# Shaping a minibinder against a phasin domain

Target, a phasin domain-containing protein from Betaproteobacteria: MSGWIGNSQAPEAVAEEATLSRFLEVGLQPVEARVAALERHGTDWLHTLIEEICEVEPPDAPNPAELAAWWGDLRANYTQWNQHLMQATLTLHEERQAEPISRFIGECPWRPLVDVARDVRAEVADAR

Starting minibinder, 64 residues: MSSPYEKFKEKVIKELKENGVYVKENIEQLDYNYKLLKDKGLSDEEIVEIFELFWKHKKKLFKR

Folding the sequences together gives this model.
Amino acid sequence: MSGWIGNSQAPEAVAEEATLSRFLEVGLQPVEARVAALERHGTDWLHTLIEEICEVEPPDAPNPAELAAWWGDLRANYTQWNQHLMQATLTLHEERQAEPISRFIGECPWRPLVDVARDVRAEVADAR
Amino acid sequence: MSSPYEKFKEKVIKELKENGVYVKENIEQLDYNYKLLKDKGLSDEEIVEIFELFWKHKKKLFKR
Repeated sequence: MSGWIGNSQAPEAVAEEATLSRFLEVGLQPVEARVAALERHGTDWLHTLIEEICEVEPPDAPNPAELAAWWGDLRANYTQWNQHLMQATLTLHEERQAEPISRFIGECPWRPLVDVARDVRAEVADAR
Repeated sequence: MSSPYEKFKEKVIKELKENGVYVKENIEQLDYNYKLLKDKGLSDEEIVEIFELFWKHKKKLFKR
């Protein structure tokens, strides 16, 4: 963490570092907002964040506009997997079938969604 | 008067806004899923039960 001295950097600001929440929020904004975020933060923070949360290969040496477009595509992919998670949760809850959520856990590239899936599966198993 | 689903949606919107992640597309996806489950014949109460289970764990992703 470069320059992470912590509490002396923006005394009234909440954290401005790359987070899942910022990725999700800005990823739904117009492409110009994504470009502005990349220009403000540099491009390495997005690559570092995505490597932590998703199994995906970044584009080779992209300019900010290409990276902003990729960000939007990834955000859409996250939404699609979130939809798959909801469907797996329905099947688990209504039909008592764990196979779809277990398959989701093995196939989904988004680690945060896999974590949710594991917790949902465990809770339903405990309640039964 | 608010249905059980509308009350749940208001809660989610409030929590998303508090965490800086509210955009209308997040709610459009929730509405889409609600319609799918209504079309399958589930009641509002049944749907909200599933959505509460999902939301309970999903909201942890905001690093709380």

The site is helical, running from target L20 to L28, R75 to E94 and P112 to V124. The binder meets it mainly with helices 2 and 3. All structures and binding outcomes here are computational estimates, and none has been measured.

Each round mutates the incumbent, the best binder so far, and is judged against it. Mutations come in pairs, so individual effects can only be inferred.

## Helix 3 and the loop before it

Round 1 makes E49D and F54Y in helix 3, where E49 rests on target H93 and F54 on target L85 and M86. The variant shows essentially unchanged predicted binding and is not kept. Y54 retains the packing and adds a hydrogen bond to target N82, while the shorter D49 only grazes H93. A gain and a loss may cancel.

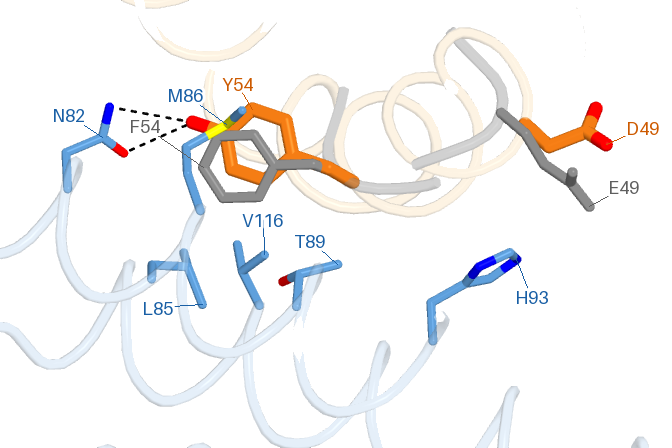
F54Y and E49D near target N82, L85, M86 and H93, with old side chains gray, new ones orange and target residues blue. Throughout, dashed lines are the polar contacts of just the one model drawn; the description keeps to bonds found in a majority of the models.

Round 2 tries E49L and K58L in helix 3. E49 touches target H93, while K58 hydrogen-bonds to target N82 and lies against target L113. Where these mutations are made, predicted affinity falls sharply. The binder shifts, and L58 meets target W4 instead. Leucine cannot make lysine's hydrogen bond, which may help hold the original placement.

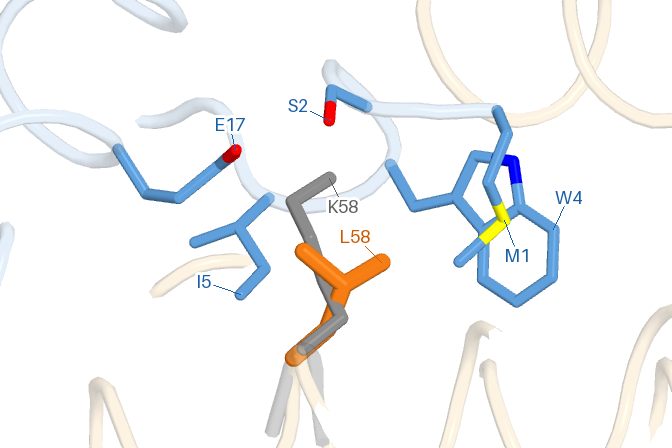
K58L near target W4 and I5, with the old binder overlaid on the new pose.

Round 3 introduces K56R and H57E in helix 3. K56 forms a salt bridge with target E123; H57 hydrogen-bonds to that glutamate and contacts target D119 and V120. The predicted effect is to reduce binding greatly. No reliable bound arrangement emerges, but a glutamate placed between two target acids would plausibly be repelled.

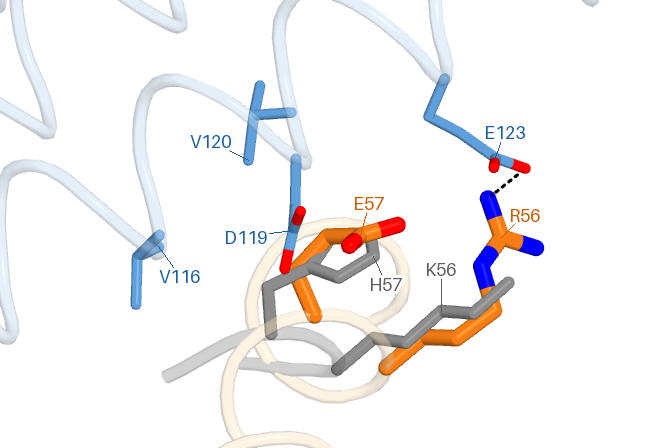
H57E and K56R beside target D119, V120 and E123.

Round 4 pairs L42Y, in the loop touching target E94, with L53Y, in helix 3 against target V120 and E123. The pair is expected to lower affinity severely. Again the binder finds no dependable placement. Tyrosine may be too bulky at either position.

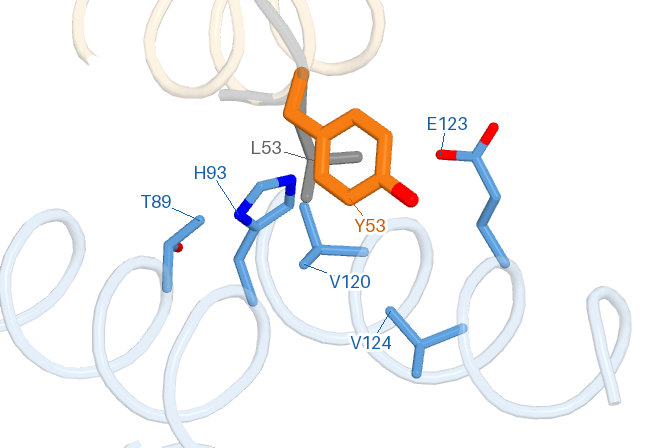
L53Y among target T89, H93, V120, E123 and V124.

Round 5 combines I50V with F54Y in helix 3. I50 sits on target L90, H93 and E94, and F54 on target L85 and M86. The model says the interface strengthens, and this design becomes the incumbent. Y54 again bonds to target N82, V50 also reaches target T89, and binder L53 gains T89 and H93. The smaller valine may let the helix settle closer, though tyrosine could share the credit.

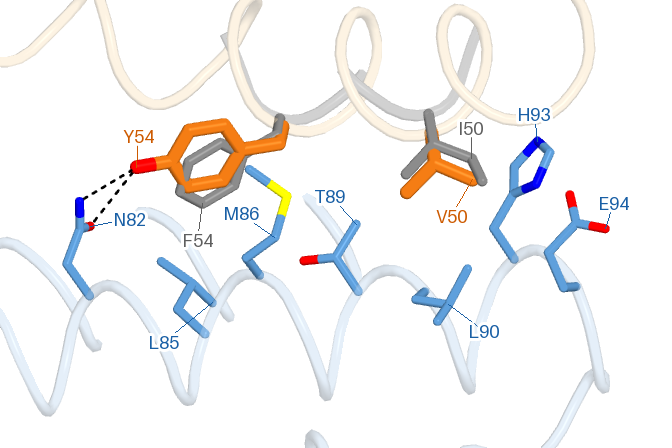
I50V and F54Y with target N82, L85, M86, T89, L90 and H93.

## The loops, helix 2 and the helix 3 tip

Round 6 places V21A and Y22P in the loop before helix 2. V21 contacts target S21, and Y22 has no consistent partner. The variant shows better predicted binding, and both mutations carry forward. The new residues only brush the target, but binder L61 and F62 gain contact with target L20 and L24, respectively. Proline may stiffen the loop and help seat its neighbours.

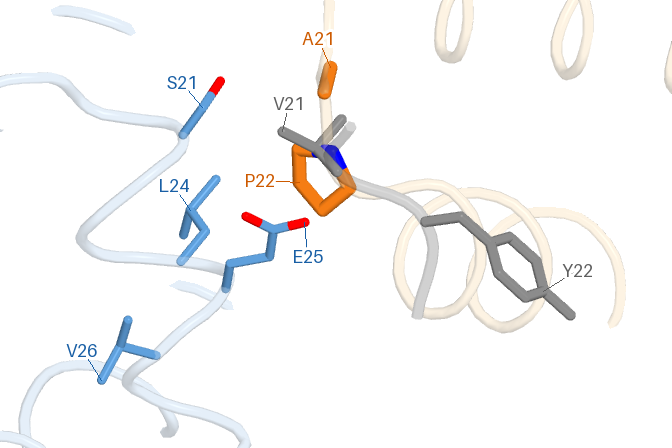
V21A and Y22P near target S21, L24 and E25.

Round 7 makes L42N and K58A. Loop residue L42 leans on target E94; K58, in helix 3, bonds to target N82 and spans target L113 and V116. With these mutations, computed affinity drops steeply. N42 loses E94, and A58 keeps only V116. Lysine probably serves twice here, packing with its hydrocarbon stem and bonding with its amine.

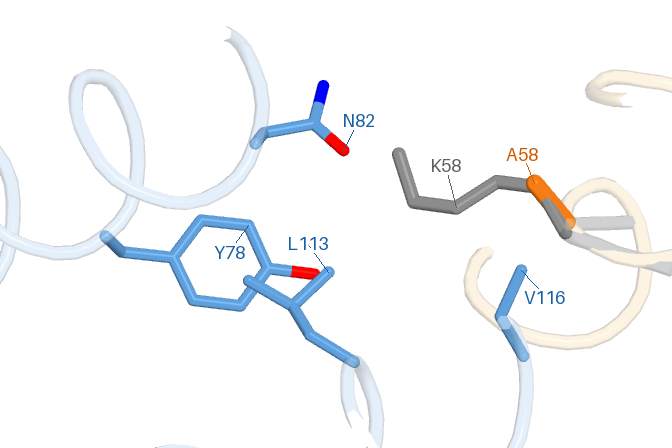
K58A near target Y78, N82, L113 and V116.

Round 8 brings Q29I and Y32E to helix 2, where Q29 hydrogen-bonds to target N82 and Y32 covers target Q83. The variant is predicted to reduce binding substantially. I29 touches N82 but cannot bond with its side chain. E32 bonds to Q83, while binder N33 loses its own bond there. The new polar contact apparently cannot repay these losses.

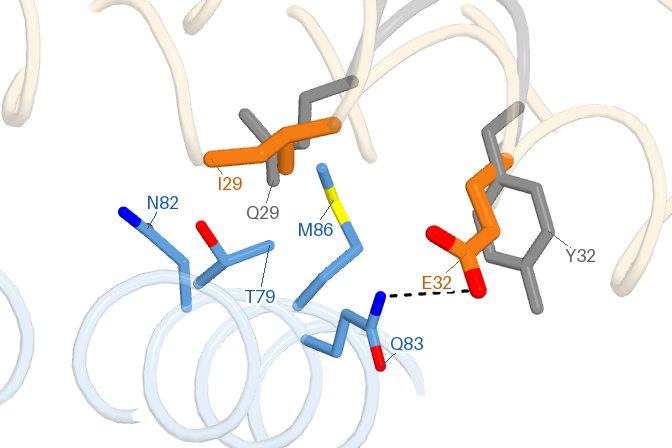
Q29I and Y32E facing target T79, N82, Q83 and M86.

Round 9 tests L30R and L61T. L30, in helix 2, grazes target M86; L61, near the tip of helix 3, fits against target L20, P112 and V116. These mutations are expected to lower affinity greatly. R30 remains marginal, T61 holds only P112, and binder K58 loses its bond to target N82. Threonine seems too short and polar for this hydrophobic patch.

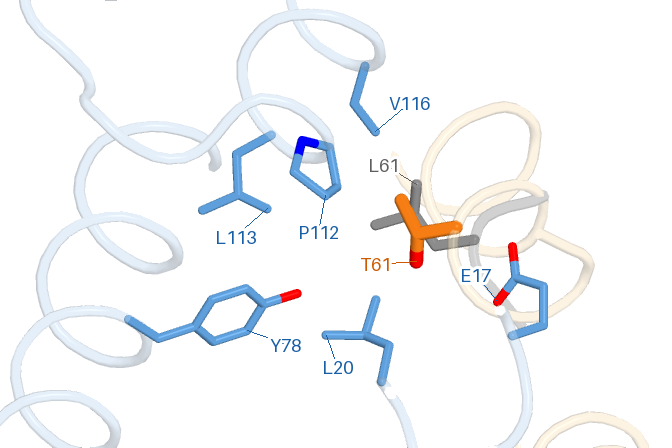
L61T near target L20, P112, L113 and V116.

Round 10 makes N33F and Y54F. N33, in helix 2, bonds to target Q83 and touches target M86; Y54, in helix 3, bonds to target N82 and rests on target L85 and M86. The model says the interface weakens. F33 lies across target Q83, M86 and Q87, and F54 keeps its packing, but both hydrogen bonds disappear. Either loss could be responsible.

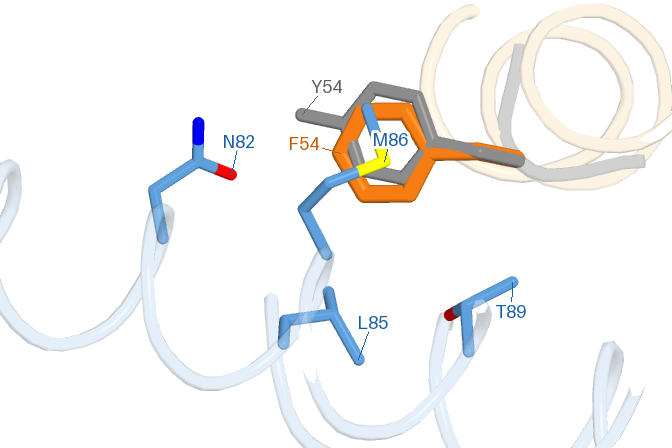
Y54F beside target N82, L85, M86 and T89.

## Across both contact helices

Round 11 introduces L37M, in helix 2 against target L90, and K56L, at the helix 3 salt bridge to target E123. The variant shows better predicted binding and becomes the incumbent. M37 stays on L90, while L56 hardly reaches E123, so that salt bridge appears dispensable. The contacts do not explain the gain.

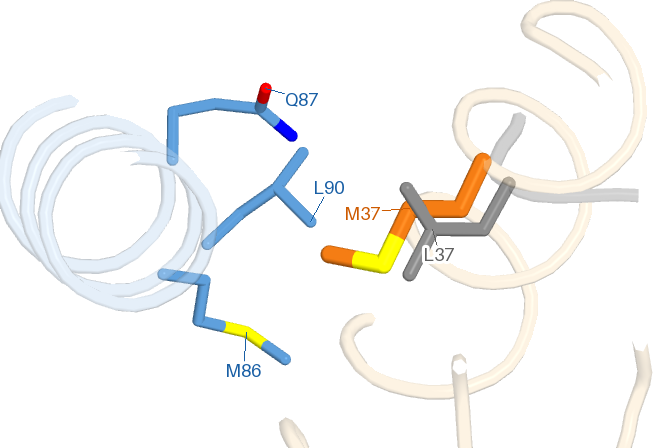
L37M near target M86, Q87 and L90.

Round 12 pairs Y32S with H57R. Y32, in helix 2, covers target Q83; H57, in helix 3, contacts target D119, V120 and E123, hydrogen-bonding to the last. Where these mutations are made, predicted affinity plunges. S32 loses touch with the target, although R57 keeps its neighbours and forms a salt bridge with E123. As in round 8, removing the tyrosine ring may be costly; arginine may also fit less well than histidine.

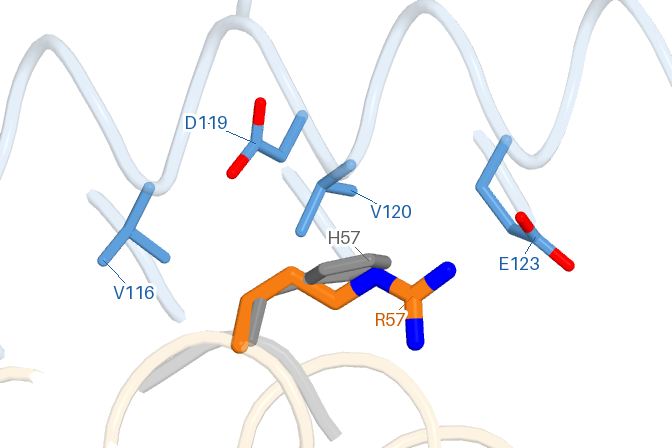
H57R with target V116, D119, V120 and E123.

Round 13 makes L36Q and L53Q. L36, in helix 2, skims target Q87, whereas L53, in helix 3, nestles among target T89, H93, V120, E123 and V124. The computed effect is to reduce binding heavily. Q36 has no stable partner, and Q53 retains only H93. Together with round 4, this suggests that position 53 needs both leucine's size and its nonpolar character.

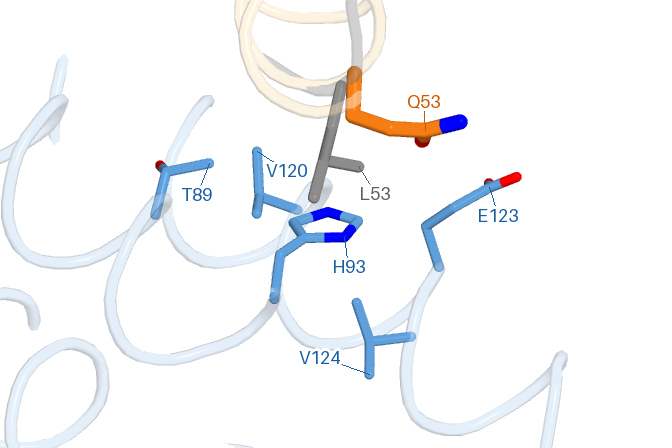
L53Q among target T89, H93, V120, E123 and V124.

Round 14 tries V50I and L61K in helix 3. V50 contacts target T89, L90 and H93, and L61 contacts target L20, P112 and V116. The pair is expected to lower affinity sharply. I50 adds target E94, while binder L53 loses H93. K61 gains a salt bridge with target D115 but gives up L20, as threonine did. Charge pairing seems a poor substitute for hydrophobic fit, though the larger I50 may also contribute.

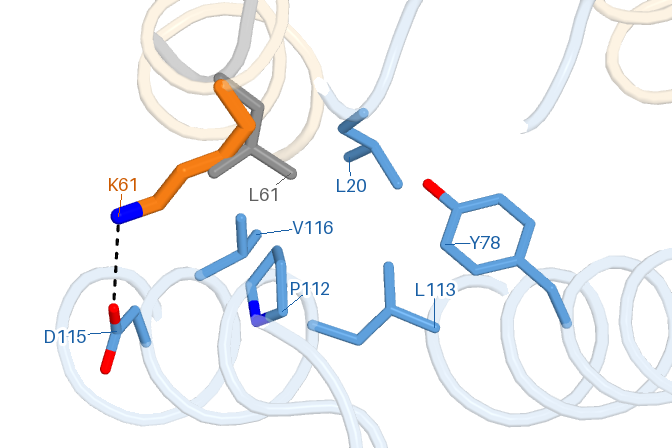
L61K near target L20, P112, D115 and V116.

Round 15 makes A21L and E49Y. Loop residue A21 brushes target S21; E49, in helix 3, rests on target H93 near the like-charged target E94. The model says the interface weakens greatly. The binder adopts another pose, with Y49 bonding to H93 and L21 lacking a partner. Added bulk at either position may disfavor the earlier placement.

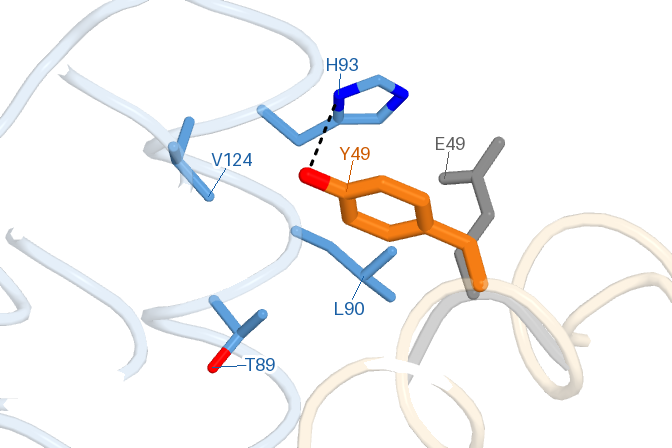
E49Y near target T89, L90, H93 and V124, with the old binder overlaid on the new pose.

Round 16 combines N33F and K40S in helix 2. Both original residues now hydrogen-bond to target Q87, and N33 also touches target M86. The variant shows far poorer predicted binding. F33 lies on target Q83 and M86, S40 loses contact, and both bonds to Q87 vanish. This glutamine-rich stretch probably prefers polar partners.

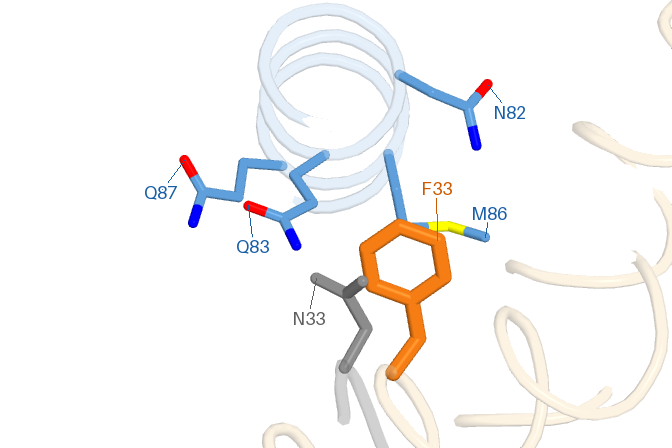
N33F facing target N82, Q83, M86 and Q87.

## The whole interface

The best design comes from round 11 and carries V21A, Y22P, L37M, I50V, F54Y and K56L. It is predicted to bind far better than the start, with a confidently modelled interface.

Final sequence: MSSPYEKFKEKVIKELKENGAPVKENIEQLDYNYKLMKDKGLSDEEIVEVFELYWLHKKKLFKR

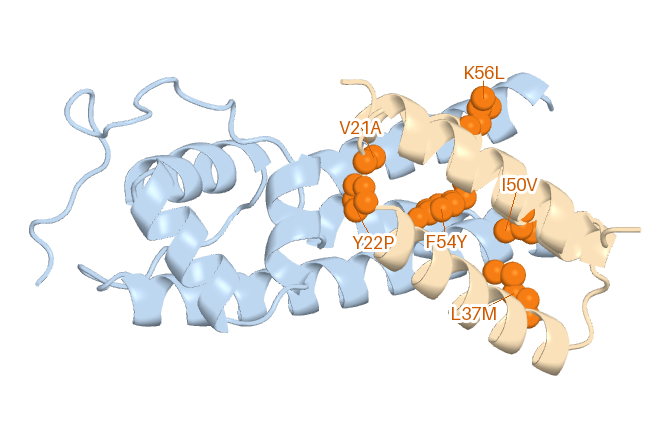
The final complex, with the target pale blue, the binder pale orange and side chains changed from the start as orange spheres.

The predictions favor well-fitted nonpolar side chains along helix 3: valine at 50 against target T89 and L90, leucine at 53 against target V120 and V124, and leucine at 61 against target L20, P112 and V116. Binder F51, M37 and L42 extend the packing to target M86, L90 and E94, respectively, and A21 with P22 suits the earlier loop.

They also favor a hydrogen-bond network, with binder Q29, Y54 and K58 serving target N82, binder N33 and K40 serving target Q87, and binder H57 serving target E123. Binder Y32 keeps an aromatic ring over target Q83.

Within the limits of paired mutations, the predictions advise against bulk at 53, polar replacements at 53 or 61, a charged residue at 57, large hydrophobic residues at 49, and giving up those hydrogen bonds. On this surface, they favor preserving close packing over adding salt bridges.